# Side-chain replacements in a minibinder against a bacterial HEPN domain-containing protein

Target, a bacterial HEPN domain-containing protein: MKNETTQWLAHATENLASATLLLKHKLFNSCLQNVQQCIEKSLKAAMIEHSLKLLKTHSIAELKQLLANKQIVTTLSDDECDFIDSIYLPSRYPLGNVLPHFVPDEEICINALSLAERTINEIKSQL

Starting binder: MLVERKRVFIEIDGERYRARQFVFEDADGERSLNYVIYDRNGRTRYRAMLDPNPDDPDEVVLYLFDADSDDDEYEEKIIRRSDIEEEQ

Computed backbone of the complex, before any changes:
């Protein structure tokens, strides 16, 4: 495993630990932010280990597709990627004056956390 | 809670984009909408959040984040509700 790959996985692991702690304390938006970062960094670590060009993107769906084009497969479904992509903006920015802001609950965070755990463990096992 | 996911087309500045629309609903039944908007190659071009325009019921405000820009930079665009069209 390349040294750079190890560093990206270490940061992803810290995001997973942060998300777990944040969920315990019912800080749901922050939990989702760290879940997304864990998954993003895990997929980018896989790209780095396989010498793929690292794009400036936060889209999990896009990263999955880039890896799949090089026959590096993850178990994240397209629906699961879309779900993580859907919480990216609303967990970070309370924009809008008329419609209510995104208010995540514990259930959404438990589900999101399970995706992060599965993704980072799968990537670690493949590298 | 994510209650709805749809494929839509959104017209922005005369260009038509494929997008995924996500609807989240809180415990009180209030909804928030956001989008991932794709270019012709299927790559993410924009992310957006949507709010009604209180001055015109046929218009919405689109908080548009360019995929190539920093996360804290966005543009407000007013578009018509008819500029968002469900994919069949």
């Amino acid at each position: 495993m390349k040294n750079e790959t190890t560093q990206w996985l270490a940061h992803a692991t810290e995001n997973l630990a942060s998300a777990t702690l944040l969920l315990k304390h019912k800080l749901f938006n922050s939990c989702l932010q760290n879940v997304q970062q864990c998954i993003e960094k895990s997929l980018k670590a896989a790209m780095i280990e396989h010498s793929l060009k690292l794009l400036k993107t936060h889209s999990i769906a896009e990263l999955k597709q880039l890896l799949a084009n090089k026959q590096i497969v993850t178990t994240l479904s397209d629906d699961e990627c879309d779900f993580i992509d859907s919480i990216y903006l609303p967990s970070r920015y309370p924009l809008g004056n008329v419609l209510p802001h995104f208010v995540p609950d514990e259930e959404i965070c438990i589900n999101a956390l399970s995706l992060a755990e599965r993704t980072i463990n799968e990537i670690k096992s493949q590298l | 809670m994510l209650v709805e996911r749809k494929r839509v087309f959104i017209e922005i500045d005369g260009e038509r984009y494929r997008a995924r629309q996500f609807v989240f609903e809180d415990a009180d039944g209030e909804r928030s909408l956001n989008y991932v908007i794709y270019d012709r190659n299927g790559r993410t071009r924009y992310r957006a959040m949507l709010d009604p325009n209180p001055d015109d019921p046929d218009e919405v405000v689109l908080y548009l984040f360019d995929a190539d820009s920093d996360d804290d930079e966005y543009e407000e665009k007013i578009i018509r509700r008819s500029d968002i069209e469900e994919e069949q």

All structures and outcomes described here were computed, and no binding was measured.

Design 1. The binder received Pro52Gln and Phe65Met. Pro52, on strand 4, had no steady contact with the target, while Phe65, on strand 5, lay against target Leu89 and Tyr93. The modelled interface was essentially unchanged, and the starting binder was retained. Gln52 reached target Val98 and Leu99, and Met65 kept the old contacts and added Tyr88. A flexible hydrophobic chain could apparently stand in for the ring, but the added contacts brought no net benefit.

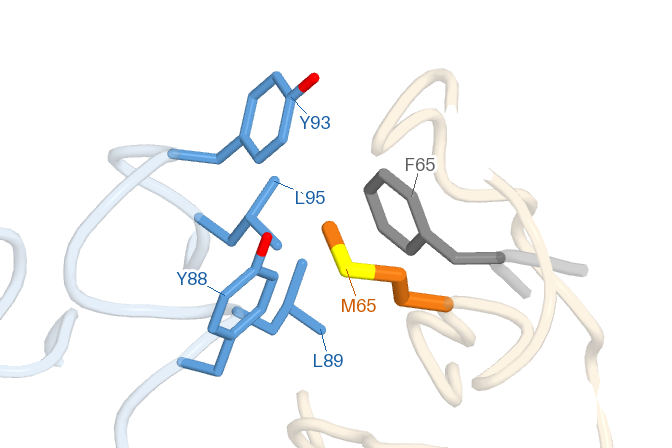
Phe65Met beside target Tyr88, Leu89, Tyr93 and Leu95, with the old side chain gray, the new one orange and the target's residues blue. These views use one predicted model apiece and draw its polar contacts as dashes; the text counts only contacts that most of the models share.

Design 2. Tyr38Arg and Arg47Phe were made together. Binder Tyr38, on strand 3, only grazed target Asp82. Arg47, on strand 4, formed a salt bridge with target Asp85, hydrogen-bonded to its backbone and touched Tyr88 and Leu89. The modelled interface improved greatly, and this became the best design so far. Arg38 formed a salt bridge with Asp82, and Phe47 settled against target His58, Ser59, Asp85 and Tyr88. The pair probably worked by placing a positive charge beside one carboxylate and a broad ring in a neighbouring patch, though their shares could not be separated.

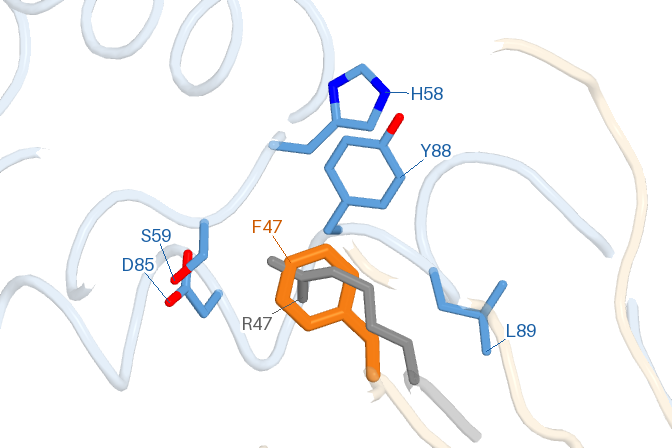
Arg47Phe with target His58, Ser59, Asp85, Tyr88 and Leu89.

Design 3. Thr44Met and Phe65Tyr came next. The binder's loop residue Thr44 touched and hydrogen-bonded to target Ser59, and Phe65 now rested on target Tyr88 and Leu89. This design was predicted to bind more weakly and was set aside. Met44 still touched Ser59 but made no hydrogen bond, Tyr65 kept only Leu89, and binder Phe47 lost target His58. Either enlarged side chain may have disturbed the packing around Phe47.

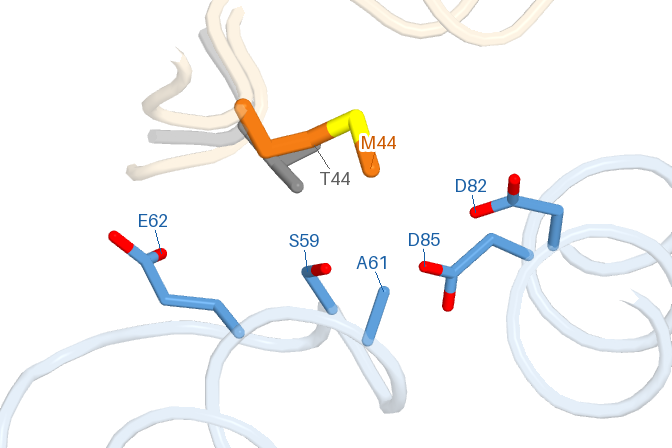
Thr44Met with target Ser59, Ala61, Glu62, Asp82 and Asp85.

Design 4. Phe47Ala removed the binder ring that lay against target His58, Ser59, Asp85 and Tyr88. The modelled interface deteriorated, so the phenylalanine stayed. Ala47 touched only target Leu89, and binder Met49 and Tyr63 both lost target Leu95. As a lone replacement, this showed that the ring contributed, presumably by covering a surface that a methyl group could not span.

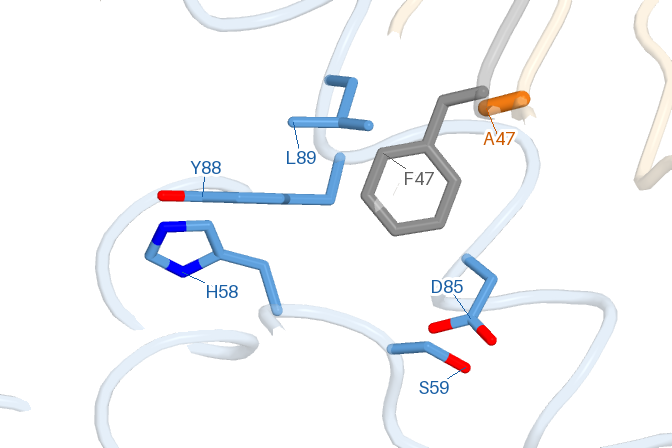
Phe47Ala with target His58, Ser59, Asp85, Tyr88 and Leu89.

Design 5. Gln21Glu was paired with Thr44Val. Binder Gln21, on strand 2, had no lasting target contact, and Thr44 held its hydrogen bond to target Ser59. The pair was predicted to boost binding, and both replacements were carried forward. Glu21 remained out of contact, while Val44 packed against Ser59 and binder Met1 gained target Pro104 and Ile108. The hydrogen bond was evidently dispensable. Valine preserves threonine's branched shape and may have fitted where methionine did not, but an indirect effect of Glu21 could not be excluded.

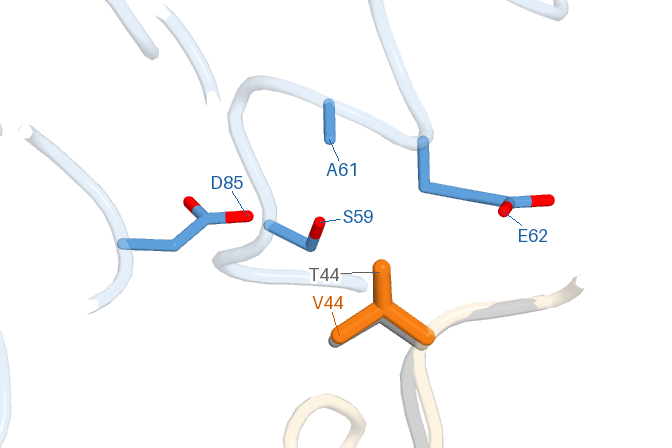
Thr44Val with target Ser59, Ala61, Glu62 and Asp85.

Design 6. Asp26Phe altered a strand 2 residue of the binder that, at this stage, made no steady contact with the target. The design was predicted to bind more tightly and became the best design so far. Phe26 lay against target His101, Phe102 and Val103, and nearby binder Phe24 gained target Ser86 and Ile108. A hydrophobic group probably suited this largely nonpolar target loop better than a carboxylate, which is costly to strip of water.

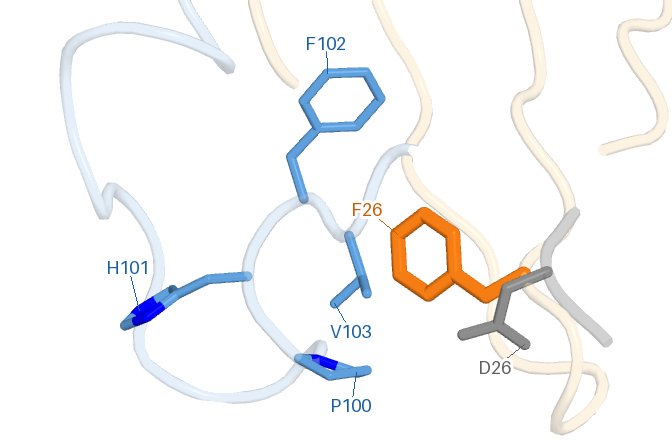
Asp26Phe with target Pro100, His101, Phe102 and Val103.

Design 7. Asn34Met accompanied Phe47Asn. Binder Asn34, on strand 3, touched target Pro90, and Phe47 occupied its patch between target His58 and Tyr88. The modelled interface deteriorated sharply, and neither replacement was kept. Met34 added target Phe102, but Asn47, like alanine before it, reached only Leu89. Loss of the ring likely explained part of the decline, and the role of Met34 remained unresolved.

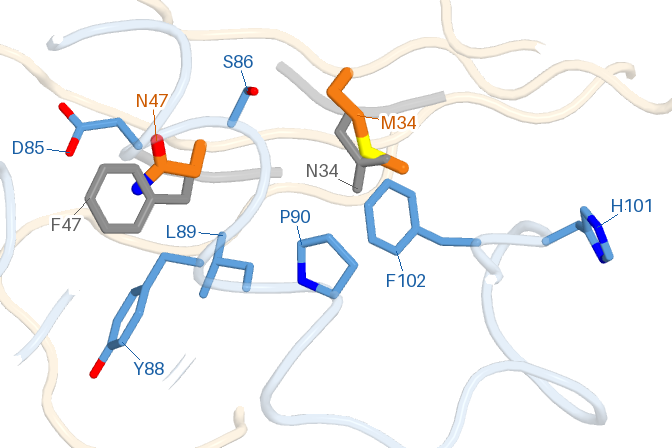
Phe47Asn and Asn34Met with target Asp85, Ser86, Tyr88, Leu89, Pro90, His101 and Phe102.

Design 8. Phe47His and Tyr63Leu replaced the binder ring beside target His58 and Tyr88 and a strand 5 ring resting on target Leu95 and Gly96. Together they were predicted to diminish binding greatly and were discarded. The binder shifted on the target. His47 hydrogen-bonded to Asp85 but lost His58 and Tyr88, and Leu63 merely brushed target Val98, Leu99 and Pro100. The new polar bond apparently could not offset the packing lost at the two sites.

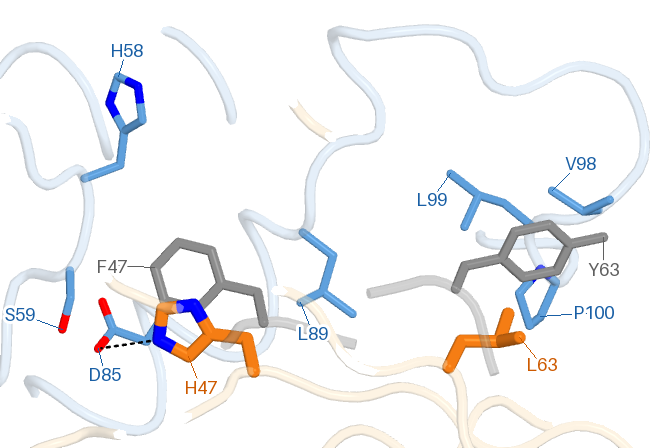
Phe47His and Tyr63Leu with target His58, Ser59, Asp85, Leu89, Val98, Leu99 and Pro100.

Design 9. Phe26Leu substituted an aliphatic chain for the binder ring lying on target His101, Phe102 and Val103. Predicted binding hardly changed, and Phe26 was retained. Leu26 touched target Pro100 instead. The position therefore seemed to reward hydrophobic character without requiring an aromatic ring or one particular set of partners.

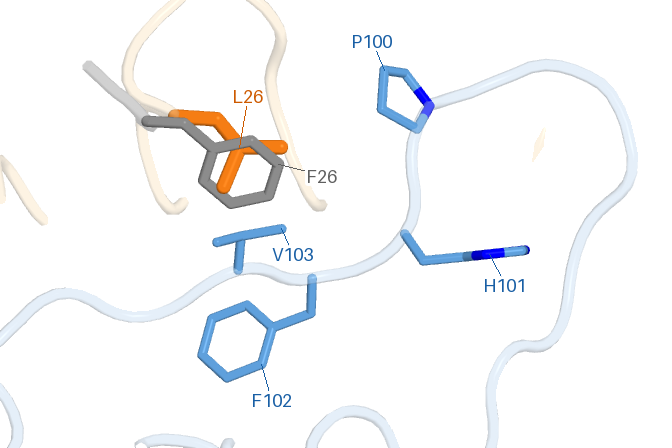
Phe26Leu with target Pro100, His101, Phe102 and Val103.

Design 10. Asp70Tyr changed a binder loop residue that formed a salt bridge with target Lys56. The modelled interface neither improved nor deteriorated, so the best design so far stood. Tyr70 packed against Lys56 and target His58. Either this packing compensated for the lost charge pair, or the salt bridge had been worth little, as is common where water competes for the charges.

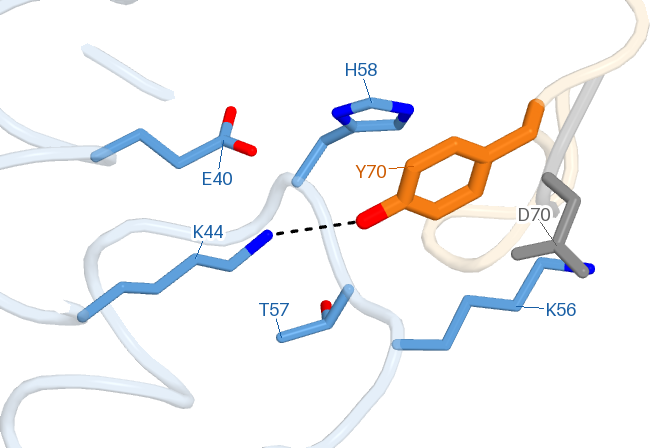
Asp70Tyr with target Glu40, Lys44, Lys56, Thr57 and His58.

Design 11. Leu33Ala was combined with Met49Trp. Binder Leu33, on strand 3, made only glancing contact with target Leu99, while Met49, on strand 4, lay against target Leu89 and Leu95. The design was predicted to bind far more weakly and was dropped. Ala33 had no steady contact, and Trp49 gave up Leu89 while touching target Pro90, Leu95, Gly96 and Leu99. The rigid indole may have fitted less well than flexible methionine despite its wider reach, or shortening Leu33 may have loosened the binder's own packing.

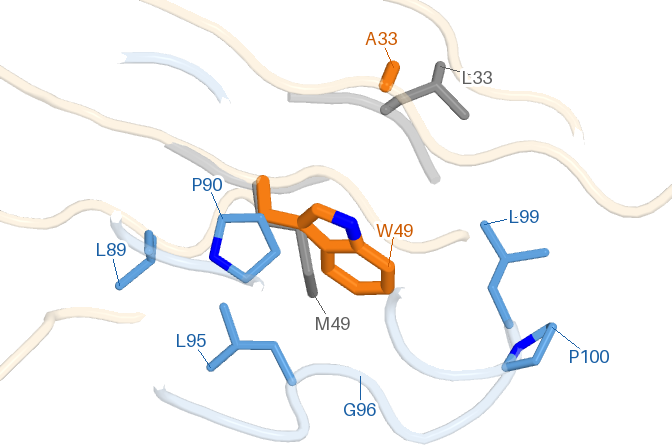
Met49Trp and Leu33Ala with target Leu89, Pro90, Leu95, Gly96, Leu99 and Pro100.

Design 12. Asp51Met replaced a strand 4 carboxylate of the binder that touched target Gly96 and Val98 and hydrogen-bonded to the backbone of Asn97, Val98 and Leu99. It was predicted to diminish binding and was not kept. Met51 touched only target Pro100, and adjacent binder Pro52 lost Val98 and Leu99. The carboxylate had probably anchored this target loop through its backbone NH groups, a role that a nonpolar chain could not fill.

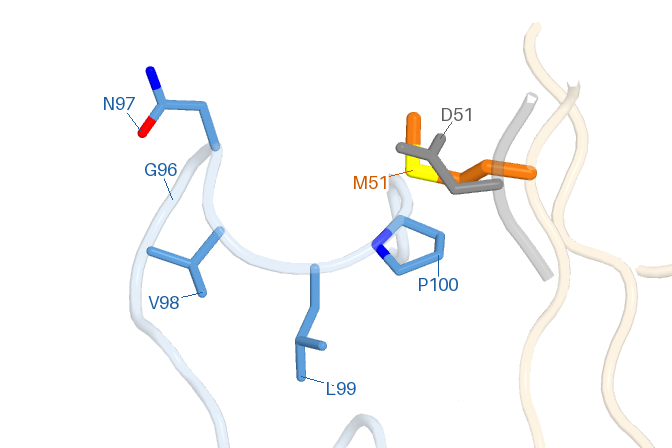
Asp51Met with target Gly96, Asn97, Val98, Leu99 and Pro100.

Design 13. Leu33Tyr and Asp51Glu enlarged the binder residue that brushed target Leu99 and the one that held the backbone of target Asn97 to Leu99. The design was predicted to bind about as tightly as before and was not adopted. Tyr33 packed against Leu99, and Glu51 preserved the backbone hydrogen bonds. Set beside the methionine result, this suggested that the carboxylate mattered more than the length of its tether.

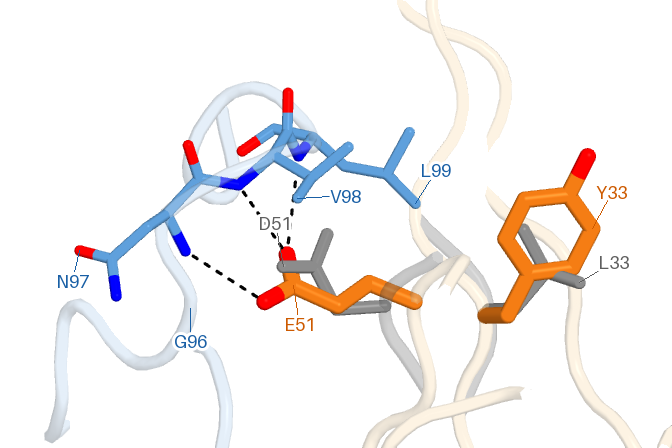
Asp51Glu and Leu33Tyr with target Gly96, Asn97, Val98 and Leu99.

Design 14. Asp70Glu lengthened the binder's salt-bridge partner for target Lys56. The modelled interface held level, and Asp70 stayed. Glu70 kept both the packing and the salt bridge. With aspartate, glutamate and tyrosine performing alike, this loop position appeared permissive.

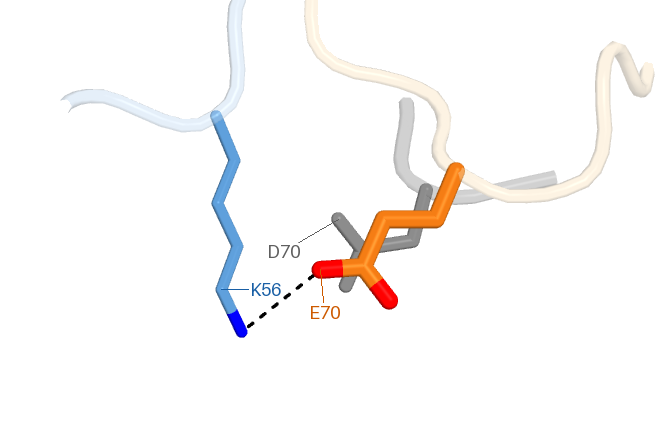
Asp70Glu with target Lys56.

Design 15. Phe22Tyr and Phe24Tyr each added a hydroxyl to a ring on binder strand 2. Phe22 lay on target Asp82, Phe83 and Ser86, and Phe24 on target Phe83, Ser86, Ile87, Phe102 and Ile108. The modelled interface deteriorated severely, and both phenylalanines were retained. Tyr22 hydrogen-bonded to Asp82 but lost Phe83, Tyr24 hydrogen-bonded to Ser86, and binder Met1 lost target Pro104, Asp105 and Glu107. Accommodating one or both hydroxyls may have cost more in packing than the new bonds repaid.

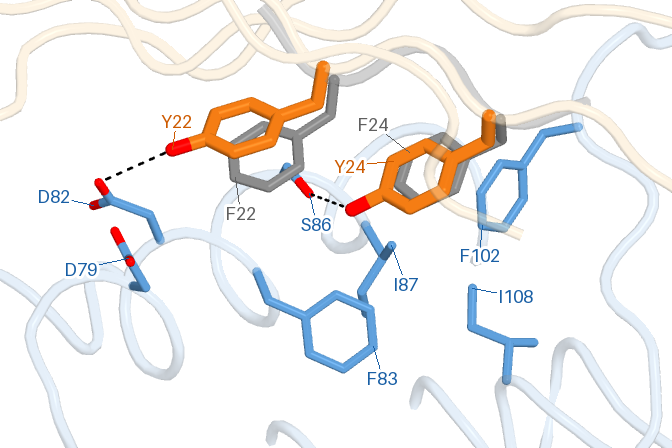
Phe24Tyr and Phe22Tyr with target Asp79, Asp82, Phe83, Ser86, Ile87, Phe102 and Ile108.

Design 16. Phe47Tyr was joined by Asp70Gln, altering the binder ring beside target His58 and Tyr88 and the charge paired with target Lys56. A much weaker interaction was predicted, and the design was set aside. The binder moved, with Tyr47 hydrogen-bonding to the target Ser59 backbone but leaving His58 and Tyr88. Gln70 hydrogen-bonded to His58 and the Lys56 backbone. Because position 70 had tolerated losing its charge, the added hydroxyl at 47 was the likelier cause, though it was not tested alone.

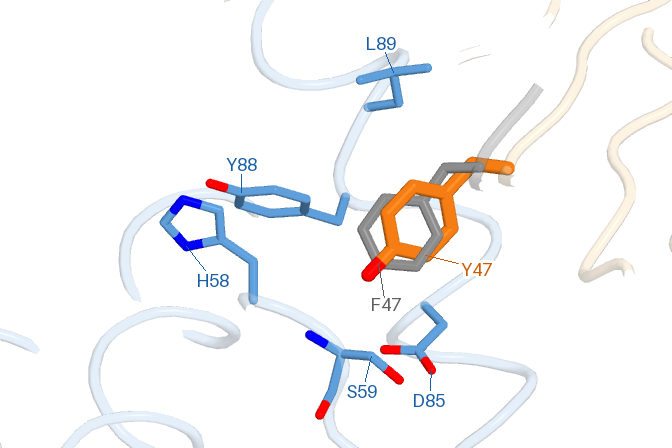
Phe47Tyr with target His58, Ser59, Asp85, Tyr88 and Leu89.

Design 17. Arg38Glu and Pro54Arg were introduced together. Binder Arg38 formed its salt bridge with target Asp82, and the loop residue Pro54 rested on target Val98. The pair was predicted to diminish binding drastically and was discarded. Neither new side chain held a steady contact, and the binder shifted. Turning attraction to Asp82 into repulsion was a plausible cause, although losing the proline's packing and rigidity could also have contributed.

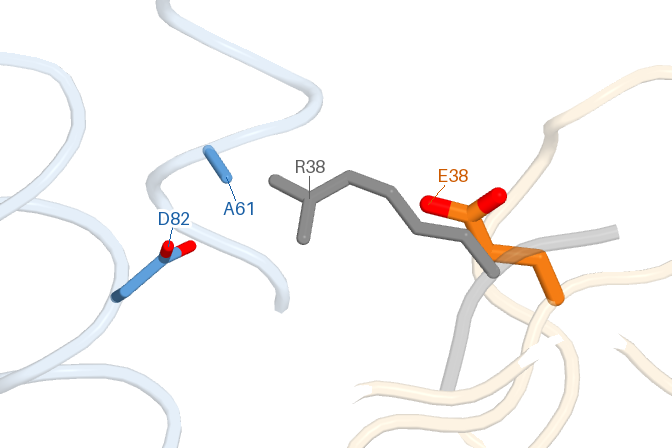
Arg38Glu with target Ala61 and Asp82.

Design 18. Phe24Pro was made with Leu50Phe. Binder Phe24 spanned the hydrophobic patch around target Phe83, Ile87, Phe102 and Ile108, while Leu50, on strand 4, scarcely reached target Leu99. The modelled interface deteriorated, leaving the best design so far in place. The binder adopted a different position, Pro24 lost Phe83 and Ile108, and Phe50 made no steady contact. Proline covers less surface and lacks the backbone NH used in strand pairing, so it was the more obvious suspect, though Phe50 could not be cleared.

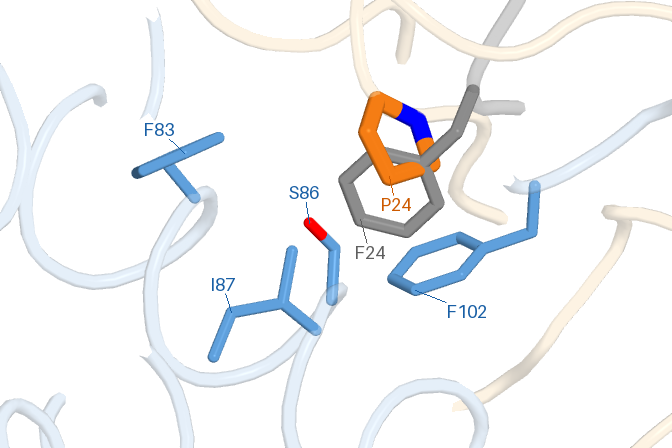
Phe24Pro, with the old binder overlaid on the new pose, beside target Phe83, Ser86, Ile87 and Phe102.

Design 19. Phe22Tyr alone modified the binder ring lying on target Asp82, Phe83 and Ser86. The design was predicted to bind far more weakly and was not kept. Tyr22 again hydrogen-bonded to Asp82 and lost Phe83, and binder Met1 again lost target Pro104, Asp105 and Glu107. This hydroxyl was thus sufficient for a large decline, perhaps because it drew the ring away from its hydrophobic partner. The effect of Tyr24 in design 15 remained unknown.

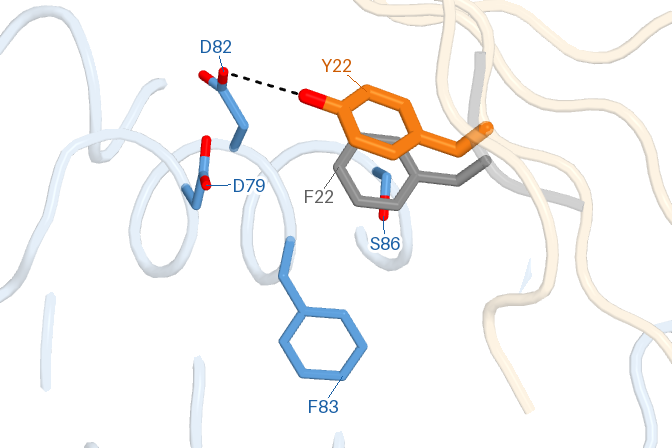
Phe22Tyr with target Asp79, Asp82, Phe83 and Ser86.

The best design overall was design 6, carrying Gln21Glu, Asp26Phe, Tyr38Arg, Thr44Val and Arg47Phe. Its interface was modelled with confidence, and it was predicted to bind far more tightly than the starting binder.

Final binder: MLVERKRVFIEIDGERYRAREFVFEFADGERSLNYVIRDRNGRVRYFAMLDPNPDDPDEVVLYLFDADSDDDEYEEKIIRRSDIEEEQ

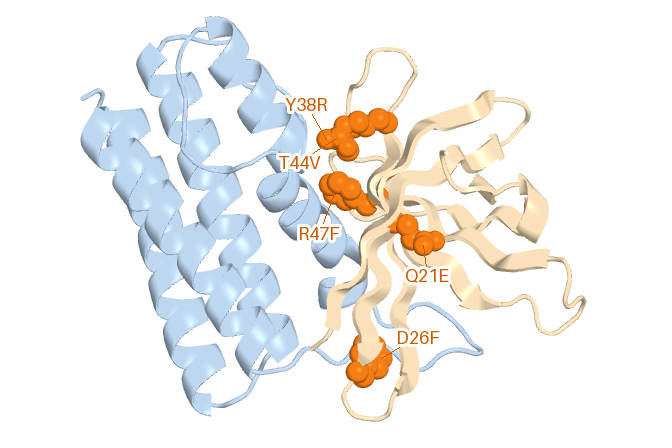
The whole final complex, with the target pale blue, the binder pale orange and the side chains that differ from the start shown as orange spheres.

Against this target, the predictions favored a binder sheet bearing hydrophobic side chains, with charges at selected sites. Phenylalanine was preferred at binder position 47, against target His58, Ser59, Asp85 and Tyr88, and at position 22, against Phe83. Position 26 accepted phenylalanine or leucine beside the target loop from Pro100 to Val103, and position 51 suited a carboxylate facing the backbone of Asn97 to Leu99. Evidence from paired replacements also favored binder Arg38 opposite target Asp82, compact Val44 on Ser59, Phe24 on the Ile87 and Phe102 patch, and Met49 and Tyr63 beside Leu95. Binder position 70 allowed some latitude.

The predictions argued against a hydroxyl on ring 22, a nonpolar residue at 51 and a small residue at 47. Less certainly, they disfavored polar groups at 47, a negative charge at 38, tryptophan at 49 and proline at 24. New hydrogen bonds that came at the expense of ring packing repeatedly accompanied weaker predicted binding.